Substitutions in an antibody Fv modelled against a TIGR02450 family Trp-rich protein

Target, a TIGR02450 family Trp-rich protein from Gammaproteobacteria (residues written without a prefix): MNQINPKKLLNSKWTAVNPVKKELHFMVTDLLLNEDNEVGECTLEAIMTRRSKVINWQDLKNSAHWLQGWK

Starting Fv (heavy chain H: and light chain L:, each numbered sequentially): VH: QVQLQESGPGLVKPSETLSLTCTVSGGKIDPNKYVWGWIRQPPGKGLEWIGSILNARYTLYNPSLKSRVTISVDTSKNQFSLKMNSMTAADTAVYYCARFLIKNDTEPNKGPILALEYWGQGTLVTVSS VL: QSALTQPPSVSGAPGQRVAISCTGSSADPERYASVHWYQQLPRTAPKLLIYGNIYRPSGVPDRFSGSQSGTSASLVITGLQPEDEADYFCQSFDRSLEAEVFGTGTKVTVL

All structures here are computed, and every statement about binding rests on a prediction rather than a measurement.

Mutant 1. H:L54F + H:L114Y + L:E98S scores level with the starting design, which remains the incumbent. In CDR-H2, the phenylalanine keeps the leucine's contacts with H25 and M48 and also reaches I47 and W70. In CDR-H3, H:Y114 lies against I47 and R50, as leucine does. The short serine in CDR-L3 gives up the salt bridge to R51 and the contact with T49. Added packing and lost charge pairing may cancel, but their effects are not separated.

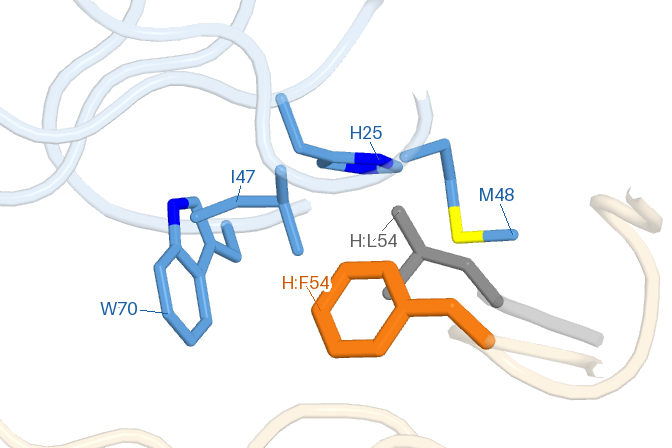
H:L54F beside target H25, I47, M48 and W70, with the old side chain gray, the new one orange and target residues blue. Only one of the repeated predictions is pictured each time, with dashes for its possible hydrogen bonds; a bond that most other predictions lack is treated as absent in the text.

Mutant 2. H:N55A + H:L60H + L:P57A is predicted to be advantageous and becomes the incumbent. In CDR-H2, alanine gives up the asparagine's contact with L24 and only grazes H25 and W70, while histidine takes over the leucine's place against M48. Position L:57, in CDR-L2, has no lasting target contact in either form. Nearby, H:R57 gains a hydrogen bond to the K71 backbone, while H:N32 loses touch with K71. A small adjustment of CDR-H2 may be responsible, though no single substitution can be credited.

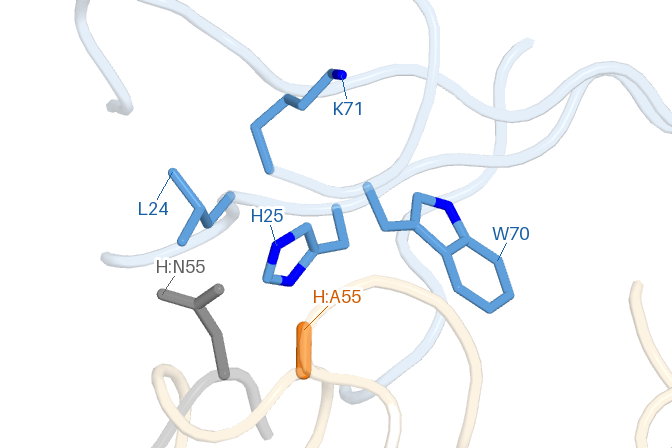
H:N55A with target L24, H25, W70 and K71.

Mutant 3. With H:L54R, predicted affinity increases, and the substitution is carried forward. In the incumbent, the leucine rests against H25, I47, M48 and W70. Arginine keeps all but W70 and adds a hydrogen bond to H25. Its aliphatic stem and polar tip plausibly suit a site where hydrophobic side chains adjoin a histidine. H:N32 also gains contact with H25 and K71, and H:Y58 with P19. The improvement comes despite the loss of hydrogen bonds from H:R57 to K71 and from H:N104 to N11 and T29.

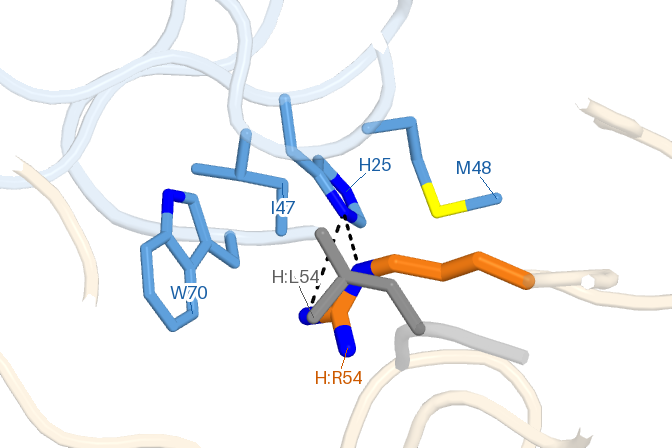
H:L54R with target H25, I47, M48 and W70.

Mutant 4. H:P112V is predicted to be tolerated, without displacing the incumbent. This CDR-H3 proline touches M27, E45 and I47. Valine exchanges M27 for R50 and forms a backbone hydrogen bond to E45, consistent with its having the amide hydrogen that proline lacks. Other changes are mixed: H:N104 regains its bond to N11, but H:R54 loses I47 and H:H60 loses M48. The new backbone bond apparently brings no net benefit here.

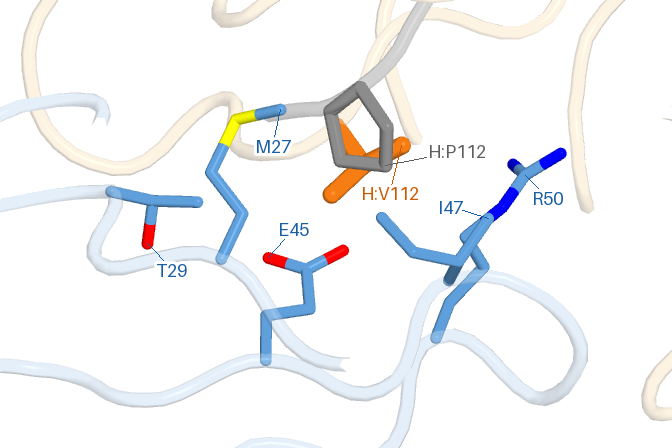
H:P112V with target M27, T29, E45, I47 and R50.

Mutant 5. H:Y58D scores below the incumbent and is dropped. The CDR-H2 tyrosine covers P19, K22 and L24 in a target loop. Aspartate retains L24 and reaches M48, but loses P19 and K22 and forms no salt bridge with the lysine. A broad ring probably suits this largely nonpolar surface better than a short carboxylate does. Light-chain contacts with R50 and R51 also recede.

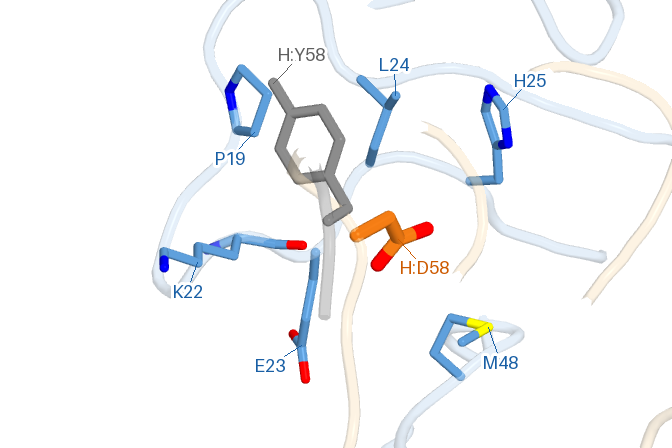
H:Y58D with target P19, K22, E23, L24, H25 and M48.

Mutant 6. H:S52A + H:R54K + H:D105F is predicted to be severely damaging and is discarded. No reliable bound arrangement emerges, so the new contacts are unknown. In the incumbent, H:S52 only brushes M48 and H:D105 only brushes N11 and M27, whereas H:R54 hydrogen-bonds to H25. Lysine may fail to reproduce the arginine's geometry, but a bulky phenylalanine in CDR-H3 or the missing serine hydroxyl could equally be at fault.

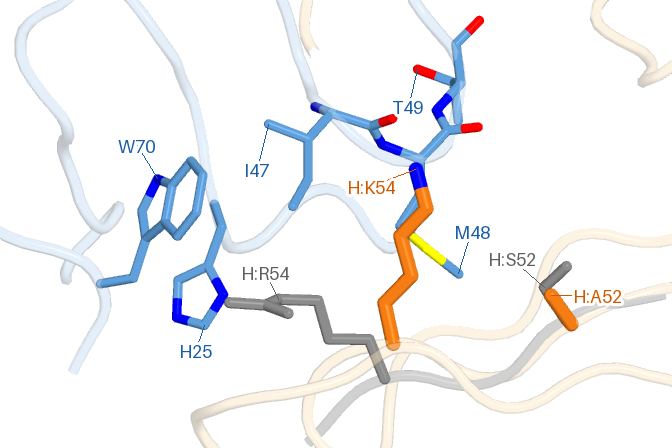
H:R54K and H:S52A placed on the incumbent's pose, with target H25, I47, M48, T49 and W70.

Mutant 7. H:P31S leaves predicted affinity about the same, and the incumbent stands. Neither proline nor serine at this CDR-H1 position makes sustained contact with the target. The neighbouring H:N32 loses its contact with H25 at no evident cost, suggesting that the loop can spare the proline's rigidity.

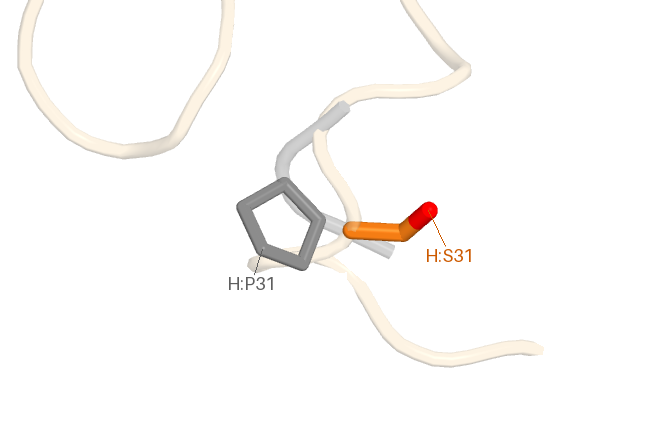
H:P31S, with no target residue near enough to be drawn.

Mutant 8. H:I102F + L:F93Y + L:E100D scores far below the incumbent and is not kept. The complex cannot be modelled with confidence. In the incumbent, H:I102 in CDR-H3 meets W70, while in CDR-L3, L:F93 lies against T49 and R50 and L:E100 forms a salt bridge with R50. Although the substitutions look conservative, a ring might crowd W70, an added hydroxyl might fit poorly, and a shorter acid might not reach R50. These possibilities remain unresolved.

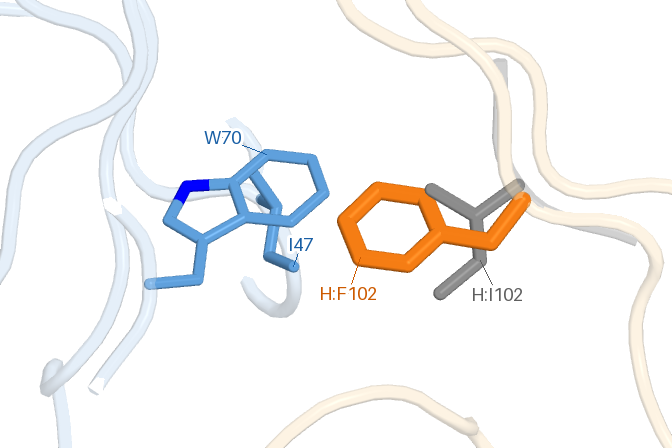
H:I102F placed on the incumbent's pose, with target I47 and W70.

Mutant 9. H:H60L + H:G111R + H:P112V scores above the incumbent and replaces it. The restored leucine at H:60 keeps M48 but loses the histidine's contact with T49. In CDR-H3, where glycine only skims M27, T29 and E45, H:R111 forms a salt bridge with E45 and a hydrogen bond to the R50 backbone. H:V112 again bonds to E45 through its backbone, and H:T59 gains a backbone bond to K22. Since valine alone is neutral in mutant 4, the new charge pair is a plausible source of the gain, although it is not tested separately.

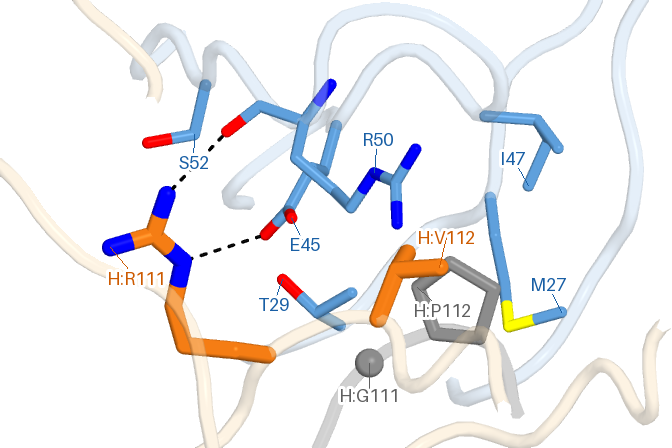
H:P112V and H:G111R with target M27, T29, E45, I47, R50 and S52.

Mutant 10. H:K33D scores on a par with the incumbent and is not adopted. Lysine and aspartate at this CDR-H1 position both make only glancing contact with W70, and the remaining contacts are unchanged. Charge appears to matter little at this edge of the interface.

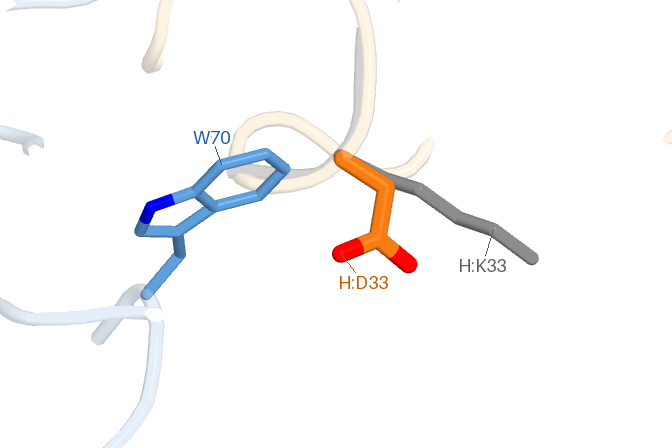
H:K33D with target W70.

Mutant 11. Predicted affinity decreases sharply with H:K33R + H:N104R + L:F93K, and the incumbent is retained. The mutant has no dependable modelled pose. H:K33 is peripheral, but H:N104 in CDR-H3 hydrogen-bonds to N11 and the T29 backbone and touches M27, an arrangement that a much longer arginine may not fit. Lysine at L:93 would replace a ring with a positive charge beside R50. Either is a plausible liability, and neither is isolated.

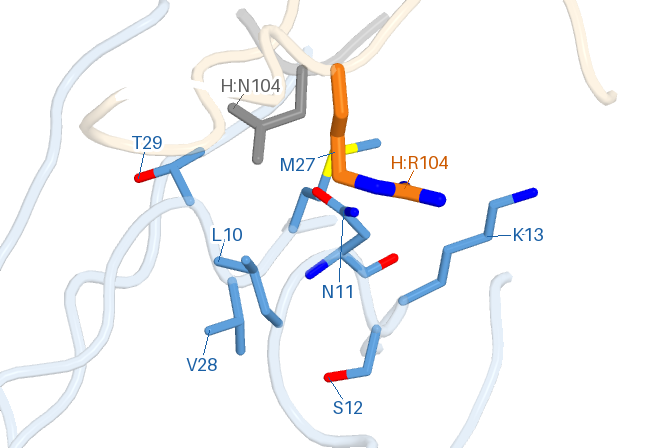
H:N104R placed on the incumbent's pose, with target L10, N11, S12, K13, M27, V28 and T29.

Mutant 12. H:N32D + H:L60I + H:N104T is predicted to be strongly damaging and is set aside. In CDR-H1, the aspartate keeps H25 and K71 but loses W70. Isoleucine preserves the contact with M48. H:T104 still bonds to N11 and touches M27 but no longer engages T29, and H:R111 loses its bond to the R50 backbone. Weaker anchoring of CDR-H3 may contribute, although these modest changes do not fully explain so large a drop.

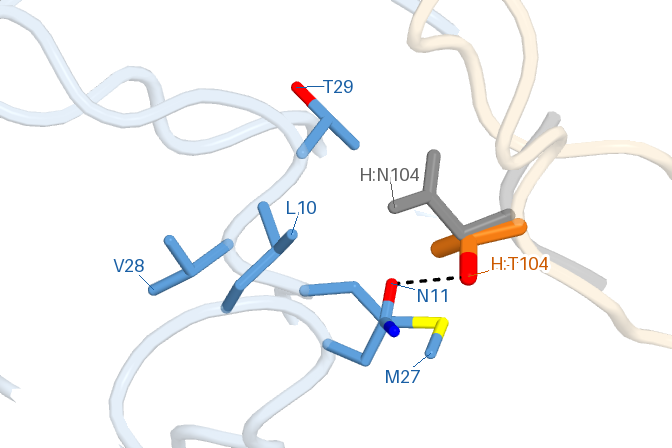
H:N104T with target L10, N11, M27, V28 and T29.

Mutant 13. Predicted affinity increases with H:K33D + H:L101F + H:E107G, which becomes the incumbent. H:33 still only grazes W70, and the CDR-H3 positions H:101 and H:107 have no persistent target contact before or after. H:I102 regains W70, while H:V112 loses R50. The contacts offer little explanation. As H:K33D alone is neutral, an indirect effect on CDR-H3 conformation is possible.

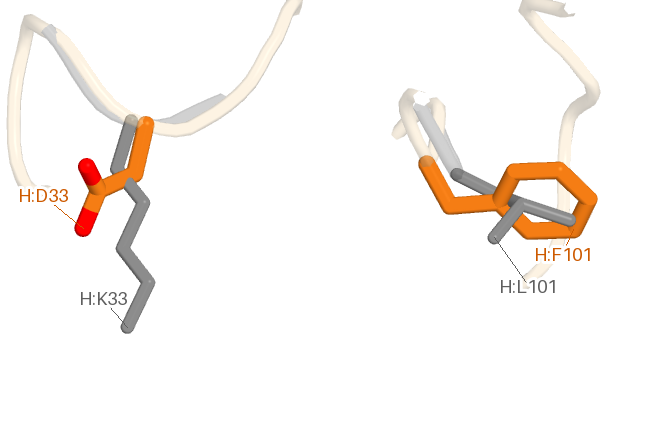
H:K33D and H:L101F, with no target residue near enough to be drawn.

Mutant 14. H:Y58P + H:R111K + H:L114K scores far below the incumbent and is not carried forward. No credible pose is obtained. Proline removes the ring that lies over K22 and L24 and may distort CDR-H2. Lysine at H:111 keeps the charge but may not bridge E45 and the R50 backbone as arginine does. At H:114, a positive charge replaces a hydrophobic contact with I47 and R50. Any of these could contribute.

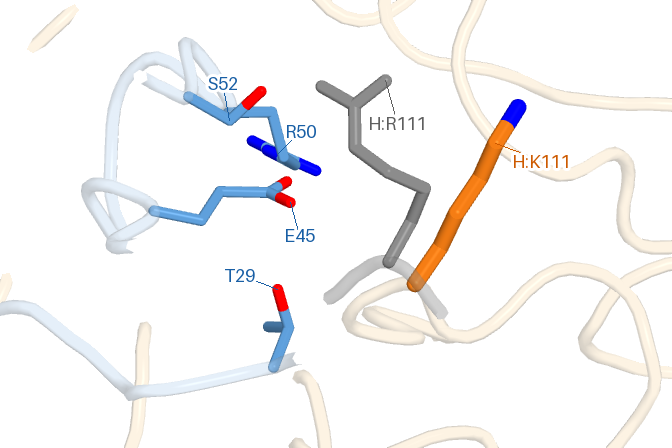
H:R111K placed on the incumbent's pose, with target T29, E45, R50 and S52.

Mutant 15. With H:N32D + H:I102F + L:R95Y, predicted affinity decreases steeply, so the incumbent stays. The binding mode is too uncertain to assign new contacts. In the incumbent, H:N32 touches H25, W70 and K71, H:I102 lies against I47 and W70, and L:R95 in CDR-L3 hydrogen-bonds to the R50 backbone. H:N32D and H:I102F each recur from an earlier low-scoring mutant, which makes them suspect, but the loss of the arginine could also matter.

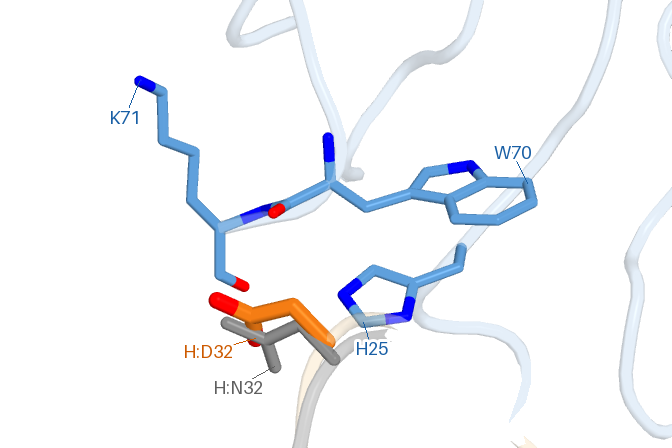
H:N32D with target H25, W70 and K71.

Mutant 16. H:I102T is predicted to be tolerated but offers no gain, leaving the incumbent in place. Threonine keeps the isoleucine's contacts with I47 and W70. Elsewhere, H:V112 regains R50 and H:N104 loses M27. Both side chains are compact and β-branched, so shape may count for more than hydrophobicity here, a reading compatible with the poor results of both H:I102F combinations.

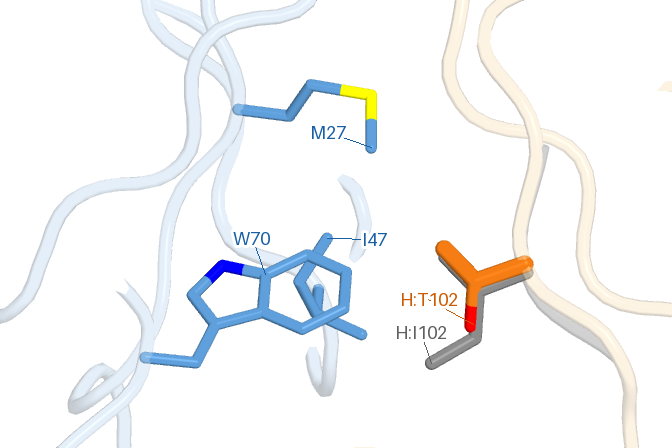
H:I102T with target M27, I47 and W70.

The best design overall is mutant 13, which scores far above the start and has a confidently predicted interface. It carries H:K33D + H:L54R + H:N55A + H:L101F + H:E107G + H:G111R + H:P112V + L:P57A, with H:60 back at leucine.

Final Fv: VH: QVQLQESGPGLVKPSETLSLTCTVSGGKIDPNDYVWGWIRQPPGKGLEWIGSIRAARYTLYNPSLKSRVTISVDTSKNQFSLKMNSMTAADTAVYYCARFFIKNDTGPNKRVILALEYWGQGTLVTVSS VL: QSALTQPPSVSGAPGQRVAISCTGSSADPERYASVHWYQQLPRTAPKLLIYGNIYRASGVPDRFSGSQSGTSASLVITGLQPEDEADYFCQSFDRSLEAEVFGTGTKVTVL

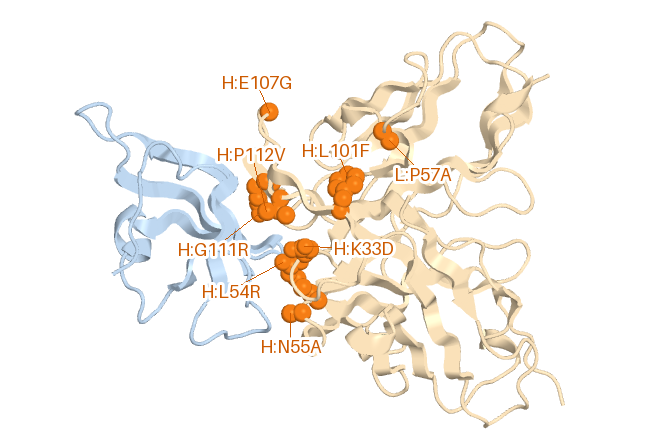
The whole final complex, with the target pale blue, the binder pale orange and side chains that differ from the start as orange spheres.

The predictions favor a binder that covers the target's I47, M48 and W70 with nonpolar surface and satisfies the surrounding polar groups. The clearest preferences, each from a single substitution, are arginine over leucine at H:54, where it bonds to H25, and tyrosine over aspartate at H:58, against K22 and L24. The best model also places H:V35 and H:L60 against M48, a compact branched residue at H:102 against I47 and W70, and a hydrophobic residue at H:114 against I47 and R50. H:R111 pairs with E45 beside the backbone bond from H:V112, H:N104 bonds to N11 and T29, and H:N32 meets H25, W70 and K71. On the light chain, L:F93 and L:R95 flank R50, while the glutamates L:E100 and L:E98 pair with R50 and R51.

The predictions argue against aspartate at H:58. With less certainty, because these appear only in combinations, they also disfavor phenylalanine at H:102, aspartate at H:32, replacement of H:N104, lysine in place of the arginines at H:54 and H:111, and new positive charge at L:93 or H:114 beside R50. The peripheral positions H:31 and H:33 appear to allow more freedom.